Engineer: The target is an ACT domain-containing protein.

Target sequence: MKERIVITVIGADKTGIVANVSTKLSELKLNIIDITQKVFEDNIFAMIMLVEVEKNVDIKKLQEEFKVFEGKIGVKVFLQHEEIFKTMHRI

Starting minibinder: SDAAVLRKAMAAAVLLKRIRATPGPGGAGRRLTEAAERVITEFYGRRYGRTEREKRLFRRLFRELLQ

The predicted pose of the binder on its target:
Amino acid sequence: MKERIVITVIGADKTGIVANVSTKLSELKLNIIDITQKVFEDNIFAMIMLVEVEKNVDIKKLQEEFKVFEGKIGVKVFLQHEEIFKTMHRI
Amino acid sequence: SDAAVLRKAMAAAVLLKRIRATPGPGGAGRRLTEAAERVITEFYGRRYGRTEREKRLFRRLFRELLQ
Repeated sequence: MKERIVITVIGADKTGIVANVSTKLSELKLNIIDITQKVFEDNIFAMIMLVEVEKNVDIKKLQEEFKVFEGKIGVKVFLQHEEIFKTMHRI
Repeated sequence: SDAAVLRKAMAAAVLLKRIRATPGPGGAGRRLTEAAERVITEFYGRRYGRTEREKRLFRRLFRELLQ
């Protein structure tokens, strides 16, 4: 069964931010389930994505991949498991 | 269920608190955080509240967790 992660990207509105993020996700073979994005006043861009990953994915390694990406394109990226509190409600 | 809504509100709050803790240029940092809060509220509120009651509960819990 696959799991899902939430990826949040925040920065100044820059042409190609969406293209660069999409390319990176494709390289990592991650499927995008849902996107919410908005451009705000003063060219602020915020995007949050729900992305499907394999159950055994190394989230810490993914965070490292996006850390390099942050410096390259000048955005902040945050990764978080969709169900970070699910273990509090075991079946 | 209300427990599921609470778990999602906590996840949203953790995310926003991480964003708030990230250094940024003065006013620009505040505006980025405000933008993130709006997008997080929309994303989590849309996906994890099936009824208007659950959406209101999410927003209330999210706000309370951020204080």

Analyst: All structures and outcomes here are computed, not measured.

Engineer: What happens with glutamate in place of the binder's Ala11 and alanine in place of Glu42?

Analyst: The pair is predicted to be harmless. In helix 1, Glu11 keeps alanine's backbone hydrogen bond to target Gln80 and its packing against Ile84 and Phe85. In helix 2, Ala42 only grazes target Thr36, where glutamate rested. The start remains the working design.

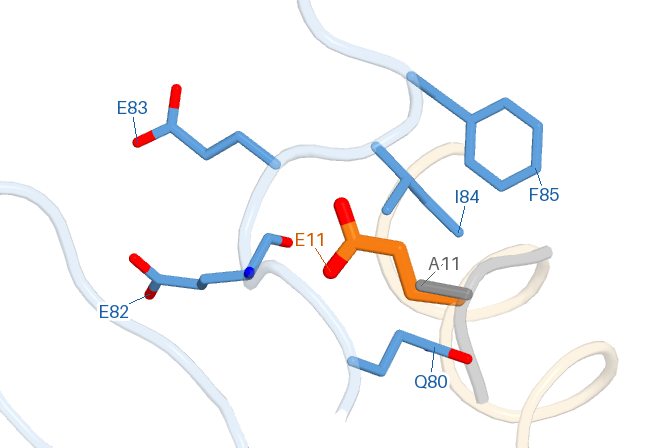
Glutamate (orange) in place of Ala11 (gray), with target Gln80, Ile84 and Phe85 in blue. Throughout, dashed lines are the polar contacts of just the one model drawn; the text counts only contacts that most of the models share.

Engineer: And leucine in place of Arg46, in helix 2?

Analyst: That is predicted to impair binding severely. Arginine forms a salt bridge with target Asp34 and a hydrogen bond to Thr36. Leucine's side chain can make neither, and the variant cannot be placed reliably on the target.

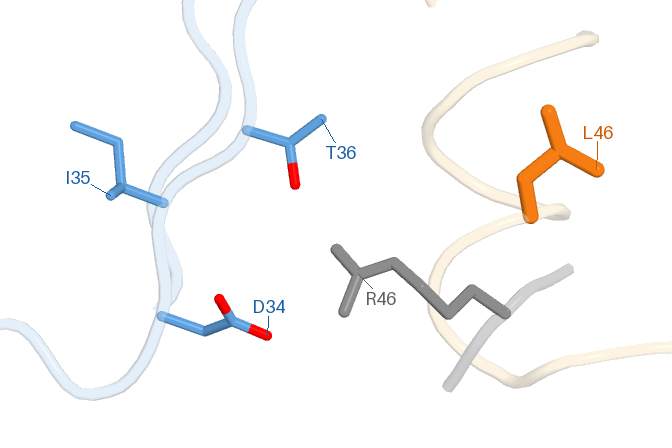
Leucine in place of Arg46, with target Asp34 and Thr36.

Engineer: What about lysine in place of Arg18, in helix 1?

Analyst: The predicted effect is neutral. Arginine lies against target Phe78 and hydrogen-bonds to Gln80 and the Leu79 backbone. Lysine, also long and positive, keeps only the Gln80 bond, which may suffice. Arg18 stays.

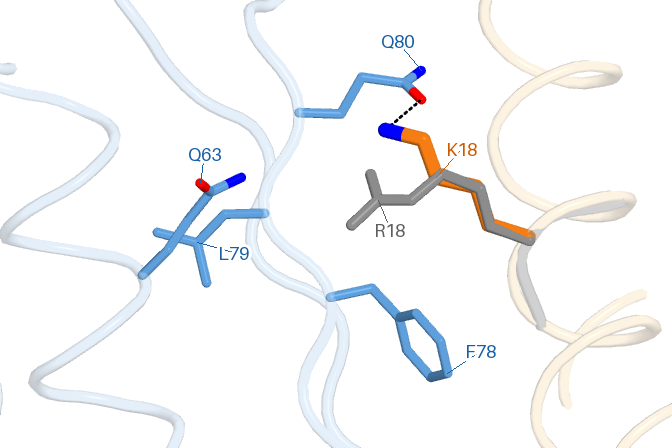
Lysine in place of Arg18, with target Phe78, Leu79 and Gln80.

Engineer: Next door, serine in place of Ile19?

Analyst: It is predicted to be very harmful. Isoleucine covers target Ile10 and Phe78, hydrophobic strand residues that small, polar serine probably leaves exposed. No dependable binding arrangement emerges.

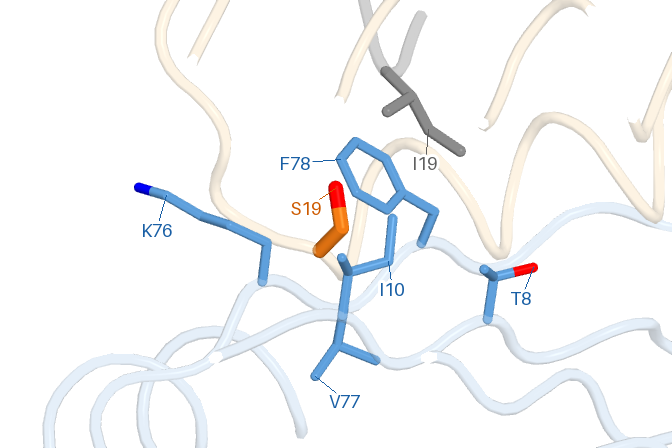
Serine in place of Ile19, overlaid on the earlier pose, with target Ile10 and Phe78.

Engineer: How does glutamate in place of Arg38 fare?

Analyst: This helix 2 change is predicted to improve binding. Both residues lean on target Phe40, but glutamate adds a salt bridge to target Lys38, whose positive charge may have disfavored arginine. Glu38 joins the working design.

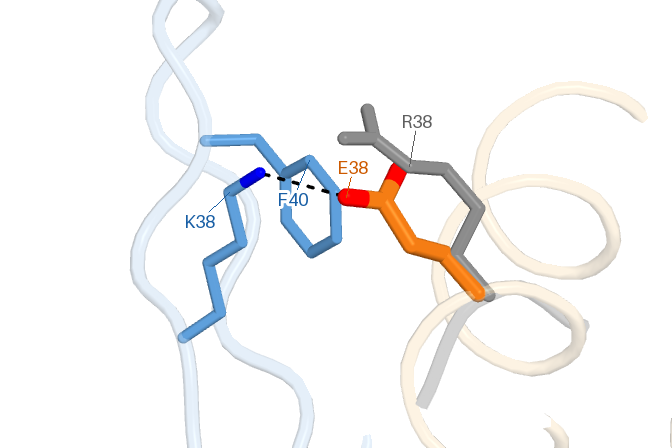
Glutamate in place of Arg38, with target Lys38 and Phe40.

Engineer: On that background, isoleucine in place of Arg18?

Analyst: Binding is predicted to be greatly impaired, with no trustworthy pose. Since lysine is tolerated, the position seems to need a long, positive hydrogen-bond donor that reaches target Gln80.

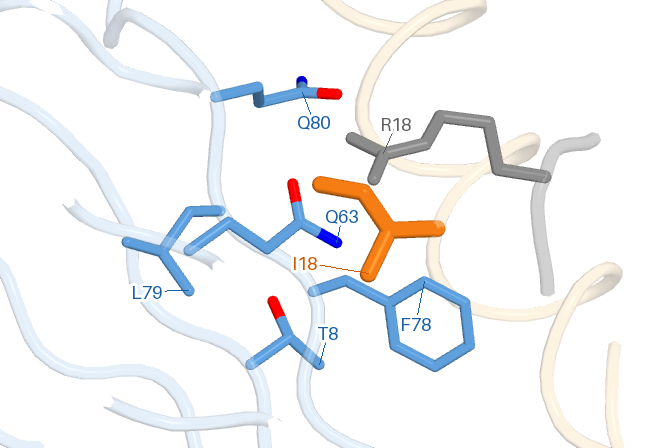
Isoleucine in place of Arg18, overlaid on the earlier pose, with target Phe78 and Gln80.

Engineer: And lysine in place of Arg7, in helix 1?

Analyst: It is predicted to be harmless. Arginine's salt bridge to target Glu83 disappears and lysine finds no lasting partner, so that bridge looks dispensable. Arg7 stays.

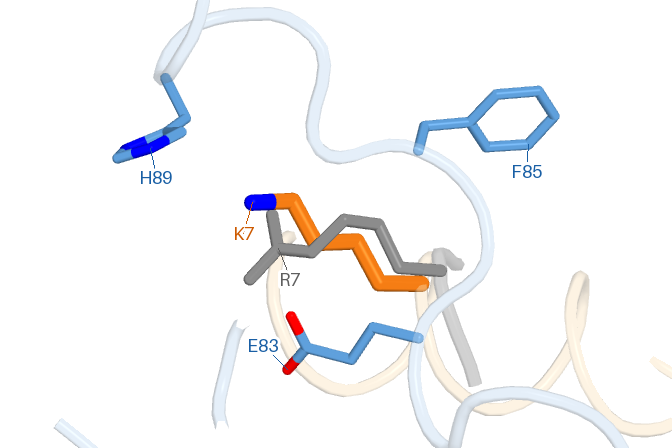
Lysine in place of Arg7, with target Glu83, Phe85 and His89.

Engineer: What does valine in place of Arg46 do?

Analyst: It is predicted to be very harmful. Short, nonpolar valine loses the links to target Asp34 and Thr36, and new helix 1 packing elsewhere apparently cannot compensate.

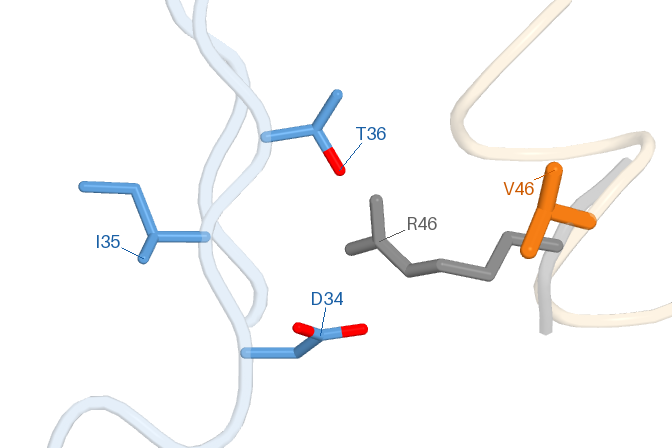
Valine in place of Arg46, with target Asp34 and Thr36.

Engineer: And glutamate in place of Arg46?

Analyst: This too is predicted to impair binding. Glutamate holds neither target partner and shares Asp34's charge. Together with leucine and valine, it suggests that arginine's reach and positive charge matter here. Arg46 stays.

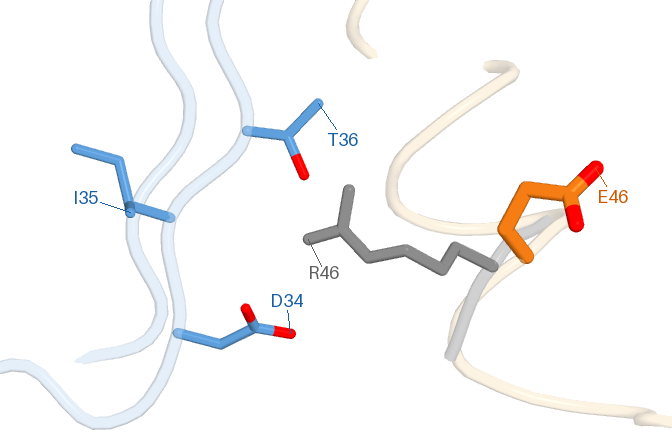
Glutamate in place of Arg46, with target Asp34 and Thr36.

Engineer: What about leucine in place of Ala11, with serine in place of Leu32?

Analyst: Together they are predicted to be harmful, and neither is kept. Leu11 retains the backbone bond to target Gln80 but shifts its packing from Ile84 to Glu82. In helix 2, Leu32 sits against target Gly11 and Ile44, whereas serine only brushes Ile10 and Ile44. Lost hydrophobic contact is a plausible cause, but the trial isolates neither change.

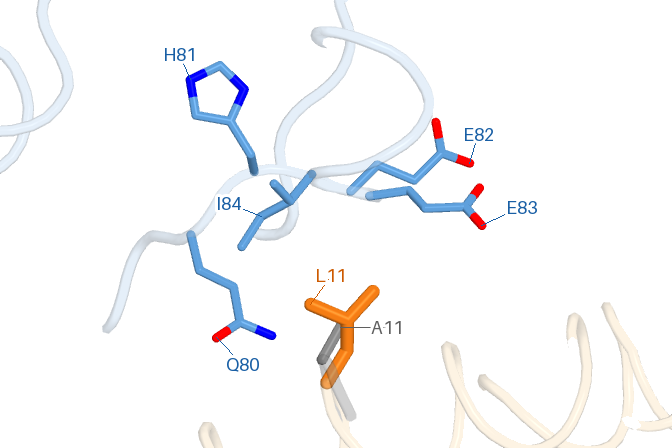
Leucine in place of Ala11, with target Gln80, Glu82 and Ile84.

Engineer: And glutamine in place of Leu15, with alanine in place of Glu38?

Analyst: The combination is predicted to impair binding and is dropped. In helix 1, Gln15 trades packing against target Thr8 for a hydrogen bond, still touching Gln80. Ala38 keeps contact with target Phe40 but loses the Lys38 salt bridge. Either change could contribute.

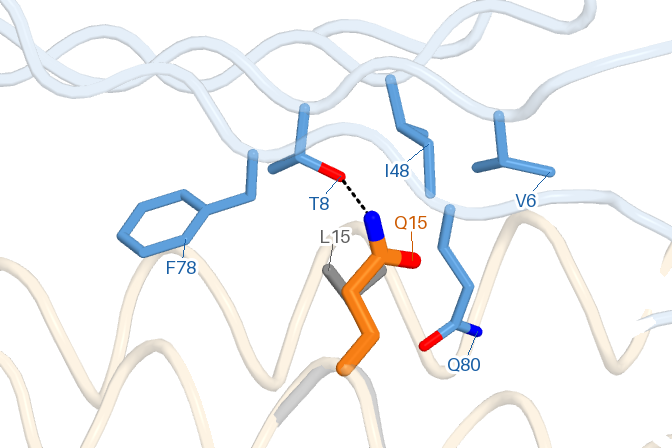
Glutamine in place of Leu15, with target Thr8 and Gln80.

Engineer: How about tyrosine in place of Ala4, early in helix 1?

Analyst: That is predicted to improve binding greatly. Neither residue touches the target consistently, so direct contacts do not explain it. Elsewhere, binder Ala11 and Val14 gain packing against target Phe85, while salt bridges to Glu82 and Glu83 are lost. Tyr4 is carried forward.

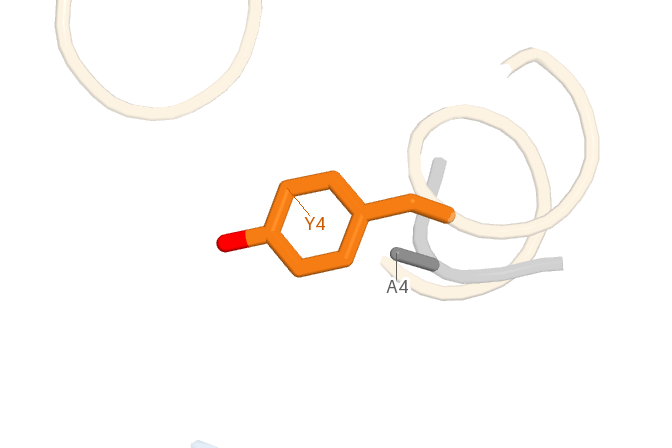
Tyrosine in place of Ala4, with no target residue near enough to draw.

Engineer: And phenylalanine in place of Pro23, with methionine in place of Phe43?

Analyst: The pair is predicted to be helpful. In helix 1, proline hardly reaches target Lys76, while phenylalanine lies against Ile10, Lys76 and Phe78. In helix 2, flexible Met43 keeps target Ile48 and exchanges Asp34, Thr36 and Leu50 for Val6 and Met49. Better coverage of the hydrophobic strands may be the reason, though neither change can be credited alone. Both enter the working design.

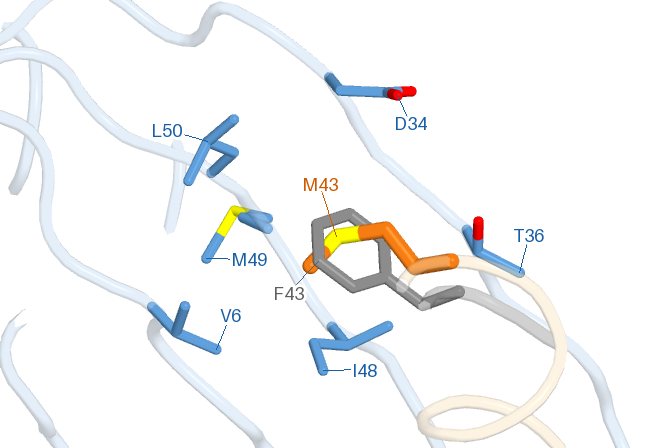
Methionine in place of Phe43, with target Val6, Ile48 and Met49.

Engineer: What does glutamate in place of Ala11 do by itself?

Analyst: Predicted binding is about unchanged. Glutamate keeps alanine's contacts and adds hydrogen bonds to the backbone of target Ile84 and Phe85, perhaps offset by repulsion from nearby Glu83. Ala11 stays.

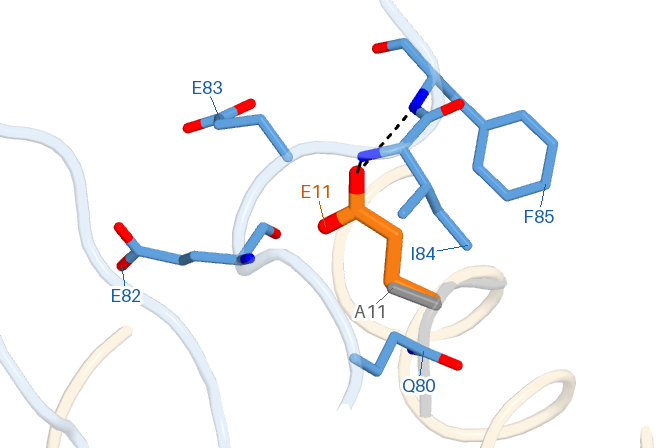
Glutamate in place of Ala11, with target Glu83, Ile84 and Phe85.

Engineer: And histidine in place of Glu42?

Analyst: It is predicted to be harmless. Both rest against target Thr36, and histidine's added hydrogen bond there brings no evident benefit. Glu42 stays.

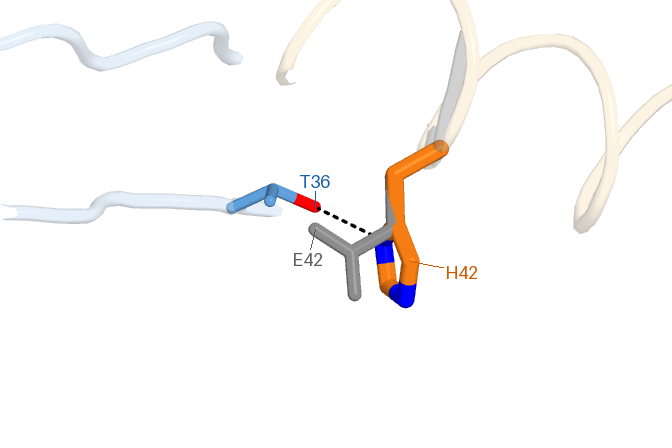
Histidine in place of Glu42, with target Thr36.

Engineer: In helix 2, tryptophan in place of Ala35, with threonine in place of Tyr48?

Analyst: These are predicted to impair binding severely, and both are dropped. Alanine touches only target Phe40, while tryptophan also spreads across Thr36 to Lys38, Ala46 and Ile48. Threonine loses tyrosine's hydrogen bond and packing with target Glu82. Helix 1 contacts shift too, so the bulky ring may displace the binder, but the two effects cannot be separated.

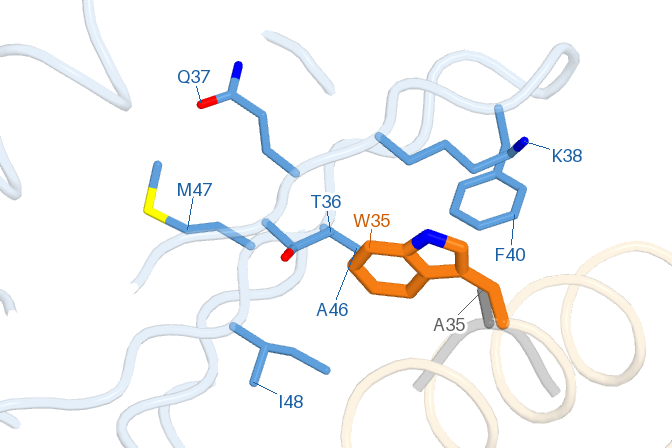
Tryptophan in place of Ala35, the old binder overlaid on the new pose, with target Lys38, Phe40 and Ile48.

Engineer: What about alanine in place of Glu38 alone?

Analyst: The prediction is neutral. Alanine still touches target Phe40 but gives up the Lys38 salt bridge. The earlier gain may therefore owe more to removing arginine, and Gln15 becomes the likelier culprit in its paired trial, although the background differs. Glu38 stays.

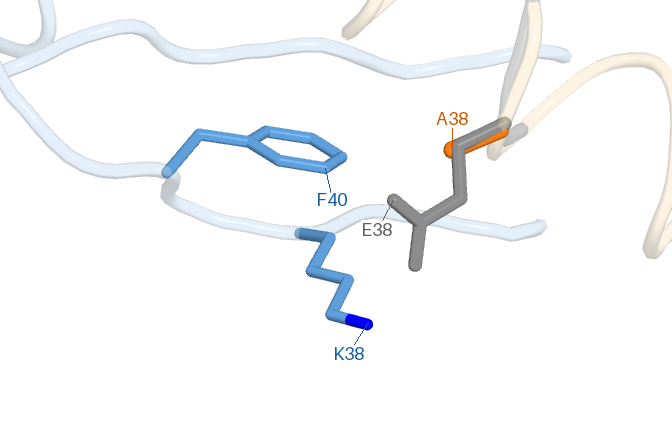
Alanine in place of Glu38, with target Lys38 and Phe40.

Engineer: Which design comes out best overall?

Analyst: The one carrying Tyr4, Phe23, Glu38 and Met43. It is predicted to bind far better than the start, with a confidently modelled interface.

Final sequence: SDAYVLRKAMAAAVLLKRIRATFGPGGAGRRLTEAAEEVITEMYGRRYGRTEREKRLFRRLFRELLQ

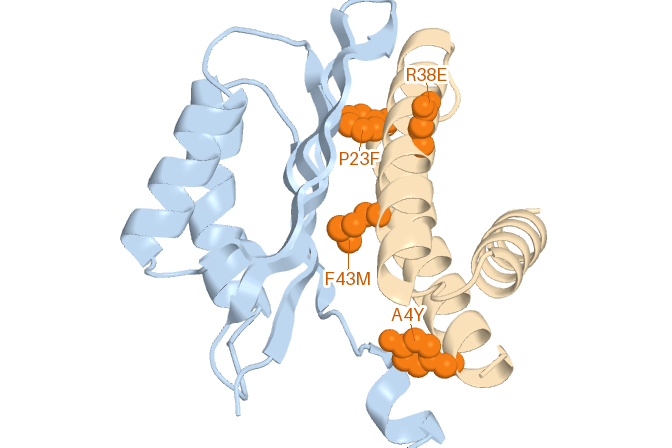
The final complex, with the target pale blue, the binder pale orange and side chains that differ from the start as orange spheres.

Engineer: So what does this target want from a binder?

Analyst: The predictions favor hydrophobic cover for its strands. Binder Ile19 appears essential against target Phe78, while Phe23, Leu32, Val39 and Met43 extend the cover over target Ile10, Ile44 and Ile48. They also favor two long, positive side chains: binder Arg46 facing target Asp34 and Thr36, and arginine or lysine at binder position 18 facing target Gln80. Tyrosine is preferred at binder position 4 for unclear reasons, and glutamate or alanine suits 38. Positions 7, 11 and 42 tolerate some variation.

The predictions argue against serine at 19, isoleucine at 18, and nonpolar or acidic residues at 46. Paired trials also cast doubt on Leu11 with Ser32, Gln15 with Ala38, and Trp35 with Thr48. An extra contact does not by itself mean better predicted binding.